The starting design was a 94-residue minibinder against a tail fiber assembly protein from Edwardsiella.

Target sequence: MVIIHESQSGGVFVIYPASPDADINAVAKQCVPTGVAFKIVDPKTLPDAPQYAWQWNDSGDITVNAAMINEAVRTKLISEANQYISDAHWPSKLALNRLSDTERSEFNQWLDYIDALNGVDPANPAWPPKPKQE

Starting binder sequence: GPSRYGINENGYVLAVFFFAPSESEEEIKERLLALLRELSREFGLEFTPEEAEYNLKAILEMLERSREAAEKYGIPASSEPVAVIIHAFPRRRR

Modelled complex:
Amino acid sequence: MVIIHESQSGGVFVIYPASPDADINAVAKQCVPTGVAFKIVDPKTLPDAPQYAWQWNDSGDITVNAAMINEAVRTKLISEANQYISDAHWPSKLALNRLSDTERSEFNQWLDYIDALNGVDPANPAWPPKPKQE
Amino acid sequence: GPSRYGINENGYVLAVFFFAPSESEEEIKERLLALLRELSREFGLEFTPEEAEYNLKAILEMLERSREAAEKYGIPASSEPVAVIIHAFPRRRR
């Protein structure tokens, strides 16, 4: 059993007892700040989502803010696309007039992909298809 | 991240252990063991090897769950710290 309690920002903290023999109710009384909502739960019931996306709701349950997760997904996809472009050396090749017509087409596809990612609404995502990687 | 500790109104030694899900297990283990040694020195507490292992397992389990959640959604593990409160024993009297 663990204790979950609300943070000041509406997030969720988890308290793990220091000993397997601890009285969990005594731990909650001693460790949860006065006036802060808390619950004692089986850790197996905690959400399968990243903890930064957990929100304490008014019913005392944890809800998951999907928009926060989707923002992280968008950021990761953009980072990977930029890395792929960098690893292909397309910006350098373009600058030195060494970019082939095939490479220019591929570069444009990846830039269009990044543009589409920047336009994704994290609250209701429509993920663009990833360009072909060769 | 920085750990904090002190004695509450009821004489319990409380410690807050912060870690980021992106940290390695080795980094977390080293910081936890350092915290436990410091609590022993500051408050005269004694942590058995079993209690130290129990606290380490709890933190590593939370780390693993955080990493599995990130993998499920295809995102990197967060660099933002999470709080795990390590409730220590009541302060021993001399």
């Amino acid at each position: 059993m663990v204790i979950i309690h609300e943070s000041q920002s509406g997030g969720v903290f988890v308290i793990y007892p220091a000993s397997p023999d601890a009285d969990i109710n005594a731990v909650a009384k001693q460790c949860v700040p006065t006036g802060v909502a808390f619950k004692i739960v089986d850790p197996k019931t905690l959400p399968d989502a990243p903890q930064y996306a957990w929100q304490w709701n008014d019913s005392g349950d944890i809800t998951v803010n999907a928009a926060m997760i989707n923002e992280a997904v968008r950021t990761k996809l953009i980072s990977e696309a930029n890395q792929y472009i960098s690893d292909a050396h397309w910006p350098s090749k373009l600058a030195l007039n060494r970019l082939s017509d095939t490479e220019r087409s591929e570069f444009n596809q990846w830039l269009d992909y990044i543009d589409a990612l920047n336009g994704v609404d994290p609250a209701n995502p429509a993920w663009p298809p990833k360009p072909k990687q060769e | 991240g920085p750990s904090r500790y002190g004695i509450n109104e009821n004489g319990y030694v409380l410690a807050v252990f912060f870690f980021a899900p992106s940290e390695s297990e080795e980094e977390i283990k080293e910081r936890l063991l350092a915290l436990l040694r410091e609590l022993s020195r500051e408050f005269g507490l004694e942590f058995t090897p079993e209690e130290a292992e129990y606290n380490l397992k709890a933190i590593l389990e939370m780390l693993e769950r955080s990493r599995e959640a990130a993998e499920k959604y295809g995102i990197p593990a967060s660099s933002e710290p999470v709080a795990v409160i390590i409730h220590a024993f009541p302060r021993r009297r001399r």

The binder's third strand paired with the target backbone at Tyr16 and Ala18. Its second helix ran from target Pro20 past Ala49 and Pro50, and the following loop reached target Lys76. Binder Asn8, Asn10 and Tyr12 gathered around target Gln30. Nothing was measured; all structures and effects on binding were a model's predictions. Each variant was compared with the baseline, the best design up to that point.

The first variant, changing binder lysine 72 to arginine and serine 78 to histidine, was predicted to perform on par with the baseline. The new side chains rested against target Asp48 and Tyr52, which the old ones had only grazed, but binder Ile85 lost its backbone hydrogen bond with target Tyr16. These effects may have cancelled, and neither edit was kept.

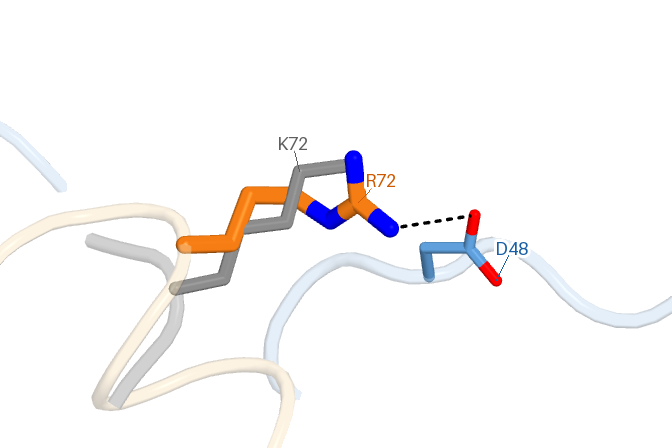
Lysine 72 to arginine beside target Asp48, with the old side chain gray, the new one orange and the target's residues blue. Only one of the repeated predictions is pictured each time, with dashes for its possible hydrogen bonds; the description keeps to bonds found in a majority of the models.

Editing arginine 65 to isoleucine and tyrosine 73 to asparagine was expected to make binding far weaker. Arg65 had hydrogen-bonded to the backbone of target Leu46, and Tyr73 had covered target Ala49, Pro50 and Ile69. The variant could not be placed reliably and was dropped. Either loss could have mattered, since an isoleucine side chain donates no hydrogen bond and asparagine offers little nonpolar surface.

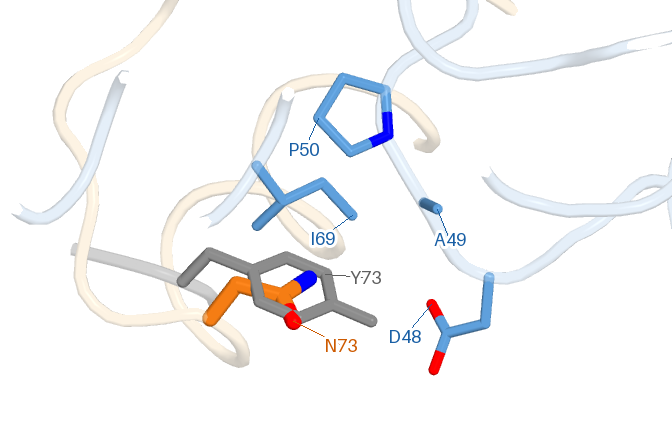
Tyrosine 73 to asparagine near target Asp48, Ala49, Pro50 and Ile69.

Changing asparagine 10 to lysine and histidine 87 to aspartate favored binding in the model. Asn10 had hydrogen-bonded to target Gln30; the longer lysine still lay against that residue but reached the backbone of target Lys29 and Val32. Asp87 kept the histidine's contacts, and binder Lys72 settled against target Asp48. Lys10 offered the more visible explanation, although the edits were not separated. Both entered the baseline.

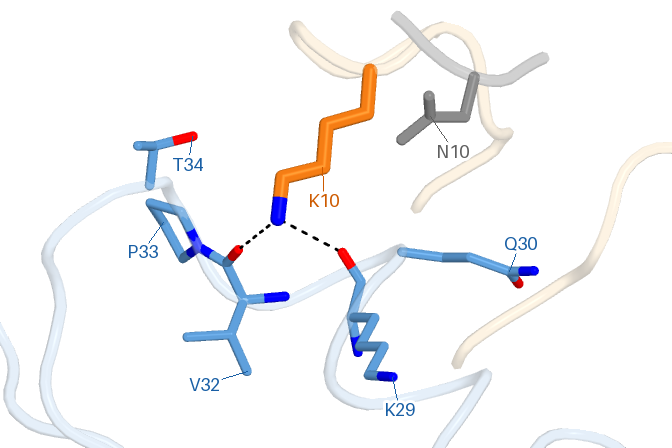
Asparagine 10 to lysine near target Lys29, Gln30 and Val32, with the old binder laid onto the new pose.

A variant with phenylalanine 47 to leucine, alanine 69 to leucine and alanine 83 to glycine was predicted to engage the target about as strongly as the baseline. Position 47 made no lasting contact. Leu69 traded target Pro50 for Asp48, Gly83 gave up target Phe13, and binder Tyr73 gained a hydrogen bond to the target Asp48 backbone. This apparently even exchange was not adopted.

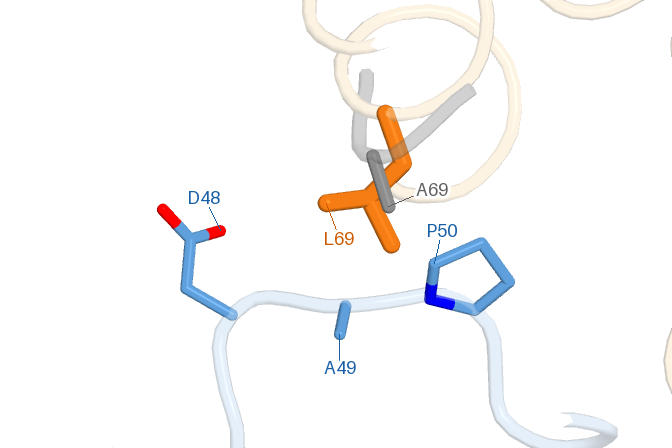
Alanine 69 to leucine beside target Asp48, Ala49 and Pro50.

Lysine 72 to tyrosine, glycine 74 to glutamine and phenylalanine 89 to serine together seemed highly unfavorable to modelled binding. Lys72 had formed a salt bridge with target Asp48, and the Gly74 backbone had hydrogen-bonded to target Lys76, while Phe89 only brushed target Gln30. Glycine permits turns that other residues resist, so the loop may have suffered, but no dependable pose emerged to show this. The baseline stood.

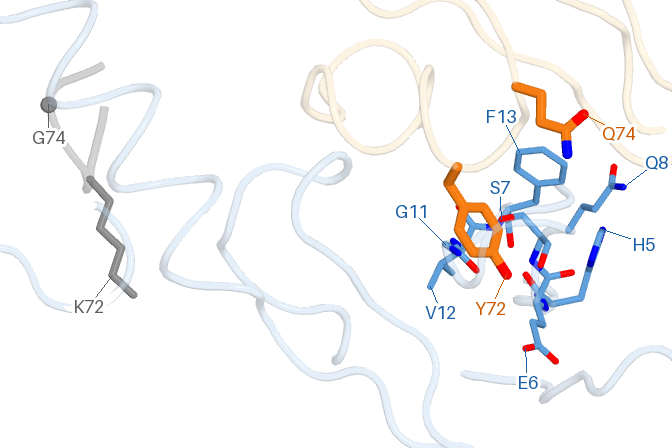
Lysine 72 to tyrosine and glycine 74 to glutamine, with the variant laid onto the earlier pose and target His5 to Gln8 and Gly11 to Phe13 drawn.

With methionine 62 to arginine and serine 66 to glutamine, the next variant was predicted to outperform the baseline. Arg62 preserved methionine's packing against target Tyr16, added target Trp54 and hydrogen-bonded to target Gln51. Arginine plausibly suited this site because its long stem can lie against aromatic rings while its tip donates hydrogen bonds. Gln66 skimmed target Ala49 to Gln51, where serine had made no stable contact. Both edits were carried forward.

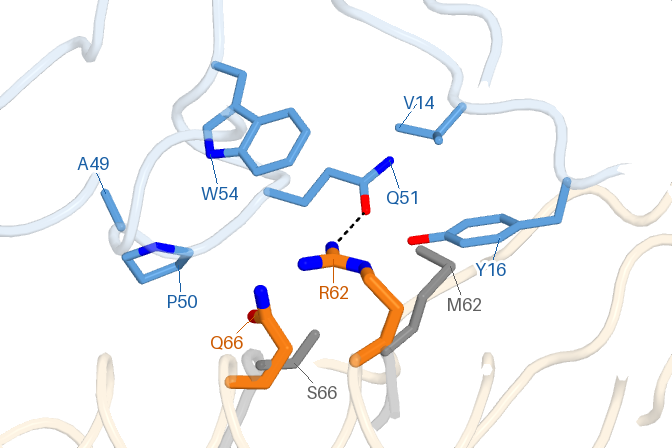
Methionine 62 to arginine and serine 66 to glutamine among target Tyr16, Pro50, Gln51 and Trp54.

Once edited by alanine 58 to glycine, isoleucine 75 to leucine and valine 82 to proline, the binder was expected to bind less strongly. Gly58 lost target Tyr16 and Pro82 lost a faint contact with target Gln51, whereas Leu75 kept target Ala72 and Val73 and added Lys76. Binder Arg62 also lost its hydrogen bond to target Gln51. Proline may have distorted the third strand, though its effect was not isolated. The variant was set aside.

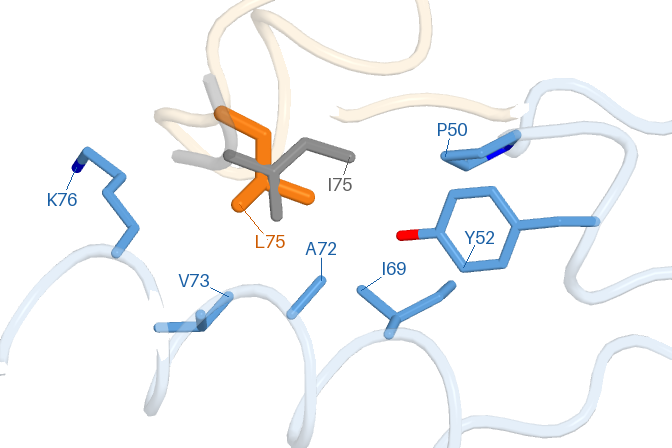
Isoleucine 75 to leucine near target Ala72, Val73 and Lys76.

Changing proline 76 to tyrosine, isoleucine 86 to tyrosine and alanine 88 to methionine strongly disfavored predicted binding. Tyr76 lost proline's contact with target Lys76, Tyr86 stayed on target Ala18, and Met88 found no steady partner. Binder Asp87 lost a backbone hydrogen bond with target Tyr16, suggesting that the added bulk disturbed strand pairing as well as the loop. None was kept.

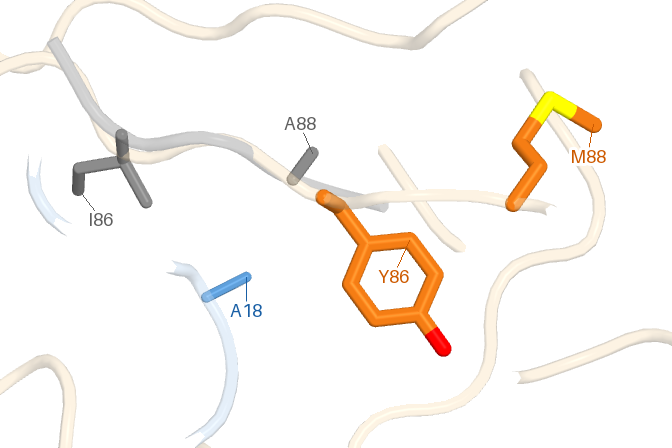
Isoleucine 86 to tyrosine and alanine 88 to methionine near target Ala18, with the old binder laid onto the new pose.

The variant carrying asparagine 8 to proline and tyrosine 12 to phenylalanine engaged the target far less strongly in the model. Proline could not replace the hydrogen bond from Asn8 to the target Gln30 backbone, and the ring at position 12 moved from target Gln30 to Val27. Binder Glu9 and Lys10 lost hydrogen bonds to target Thr34 and Lys29, as though the whole turn had loosened. The baseline was unchanged.

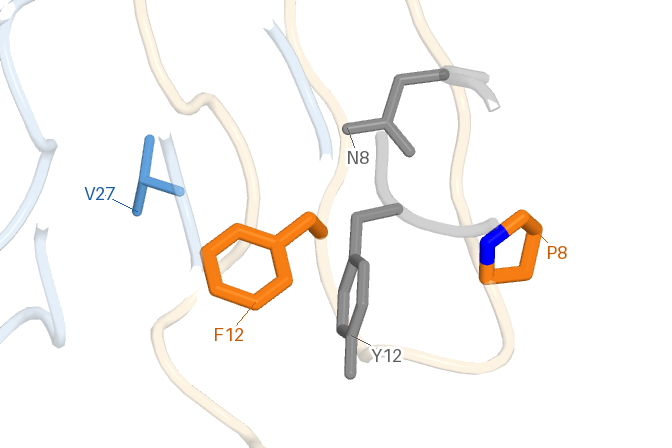
Tyrosine 12 to phenylalanine and asparagine 8 to proline with target Val27, the old binder laid onto the new pose.

Tyrosine 73 to serine with proline 76 to isoleucine appeared very unfavorable to computed binding. No trustworthy pose was found, and the pair was discarded. Serine, like asparagine earlier, was probably too small and polar to cover target Ala49, Pro50 and Ile69, but replacing the proline that met target Lys76 could also have contributed.

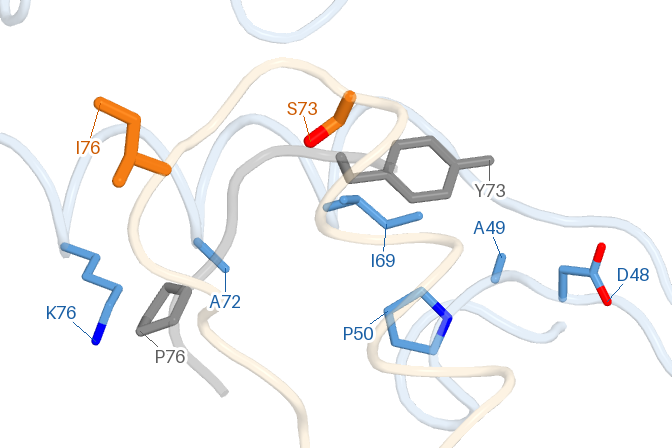
Tyrosine 73 to serine and proline 76 to isoleucine near target Ala49, Pro50, Ile69 and Lys76.

The variant with tyrosine 12 to histidine and tyrosine 54 to methionine was predicted to perform worse than the baseline. His12 no longer held target Gln30. Where the broad Tyr54 ring had spanned target Ala18, Ser19 and Pro20, methionine met only Ser19. The pose shifted, perhaps because of this reduced coverage, and binder Asn8 and Glu9 lost their hydrogen bonds to the target. Both edits were dropped.

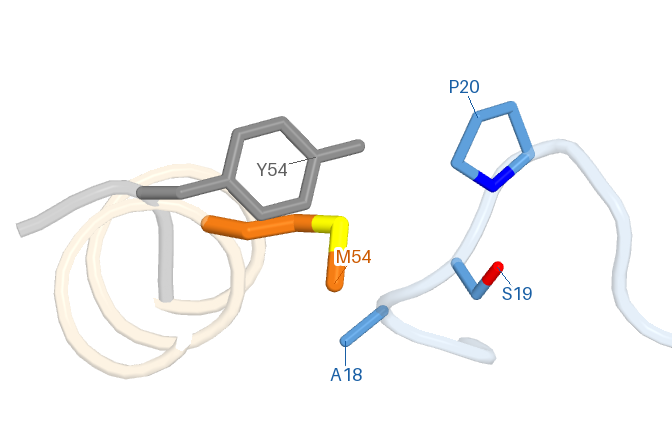
Tyrosine 54 to methionine beside target Ala18, Ser19 and Pro20, with the old binder laid onto the new pose.

Editing tyrosine 12 to arginine, glutamate 23 to methionine and glutamate 80 to valine was expected to strengthen binding. Arg12 maintained the contact with target Gln30, and position 23 remained out of contact. Val80 kept target Tyr52 and added Pro50, two rings that probably suited a nonpolar neighbor better than a carboxylate. Binder Arg65 and Gln66 also gained hydrogen bonds to the target backbone. All three edits joined the baseline and shared the credit.

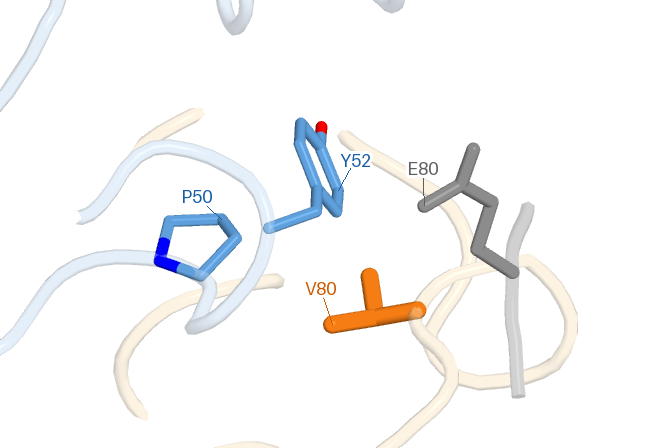
Glutamate 80 to valine beside target Pro50 and Tyr52.

Changing arginine 62 to methionine and isoleucine 75 to leucine heavily disfavored binding in the model. Met62 lay against target Tyr16 and Trp54 but could not reproduce arginine's hydrogen bonds to target Tyr16 and Gln51, and binder Arg65 lost its salt bridge with target Asp48. Leu75 widened its contact from target Val73 to include Ala72 and Lys76, so the polar losses seemed the likelier cause. The baseline stayed as it was.

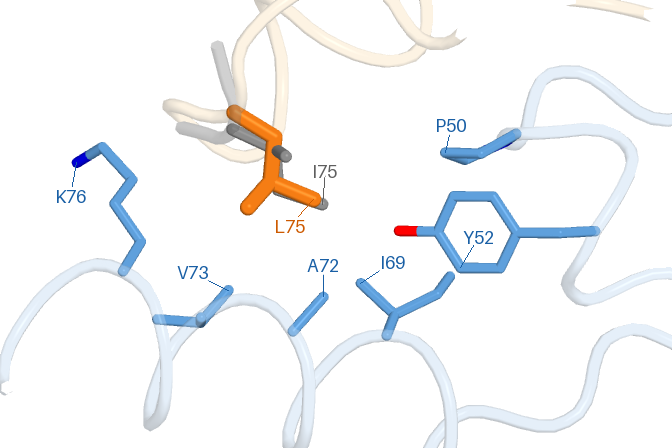
Isoleucine 75 to leucine among target Ile69, Ala72, Val73 and Lys76.

A variant combining arginine 65 to lysine, glutamine 66 to methionine and lysine 72 to serine was predicted to engage the target far more weakly. Arg65 had bonded to the backbone of target Pro43, Lys44 and Leu46, and Gln66 to that of target Ala49 and Gln51; Lys72 had only grazed target Asp48. Lysine lacks arginine's spread of hydrogen-bond donors, and methionine's side chain has none. Without a reliable pose this explanation remained an inference, and the edits were discarded.

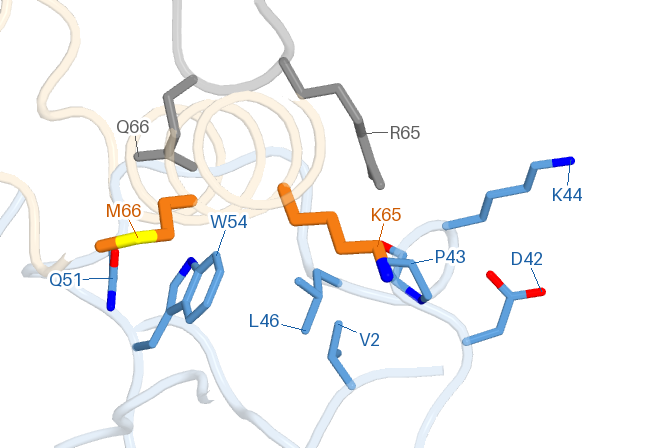
Arginine 65 to lysine and glutamine 66 to methionine near target Pro43, Lys44, Leu46 and Gln51, with the variant laid onto the earlier pose.

Leucine 39 to isoleucine, leucine 45 to isoleucine and isoleucine 75 to leucine together seemed favorable to predicted binding. Positions 39 and 45 had no steady target partner before or after. Leu75 added target Ala72 to Val73, perhaps because its different branching fitted that nonpolar surface, and binder Lys72 gained a hydrogen bond to the target Asp48 backbone. All three were kept. The earlier setbacks involving Leu75 may therefore have come from its companion edits.

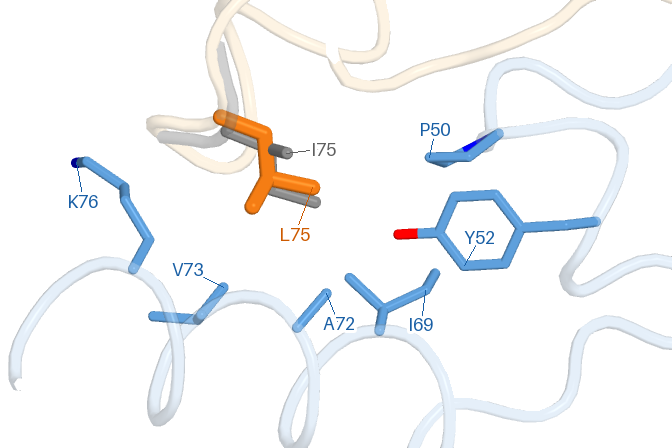
Isoleucine 75 to leucine with target Pro50, Tyr52, Ala72 and Val73.

The variant with serine 3 to proline, proline 21 to alanine and alanine 58 to glycine was predicted to perform about as well as the baseline. Positions 3 and 21 stayed out of contact. Gly58 nearly lost touch with target Tyr16, and binder Arg62 exchanged its hydrogen bonds for packing against that ring. The contacts did not clearly explain why this cost so little, and the edits were not retained.

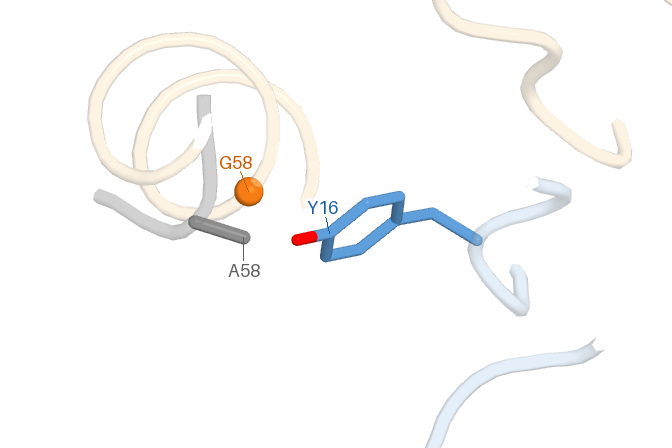
Alanine 58 to glycine beside target Tyr16.

The best design overall thus carried Lys10, Arg12, Met23, Ile39, Ile45, Arg62, Gln66, Leu75, Val80 and Asp87. It was predicted to be far better than the start, with a confidently modelled interface.

Final binder sequence: GPSRYGINEKGRVLAVFFFAPSMSEEEIKERLLALLREISREFGIEFTPEEAEYNLKAILERLERQREAAEKYGLPASSVPVAVIIDAFPRRRR

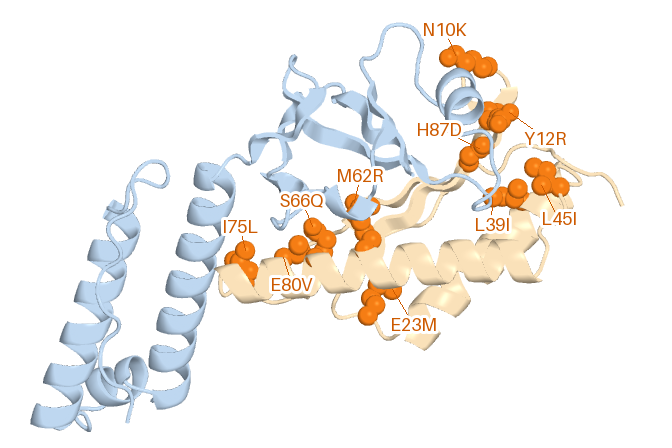
The final complex, with the target pale blue, the binder pale orange and side chains that differ from the start as orange spheres.

The predictions favored a binder whose third strand paired with target Val14 and Tyr16 through positions 85 and 87, supported by side chains that donated hydrogen bonds to exposed target backbone. Binder Asn8 and Lys10 did this around target Gln30, and binder Arg65 and Gln66 along target Pro43 to Gln51. Long side chains with polar tips were favored at binder positions 12 and 62. Nonpolar coverage came from tyrosines at binder positions 54 and 73 and from Leu75, Pro76 and Val80. Although edits always came in groups, the predictions argued against proline at binder strand positions 8 and 82, small polar residues at 73, bulky replacements for Gly74 or Pro76, and giving up the donors at 62, 65 and 66.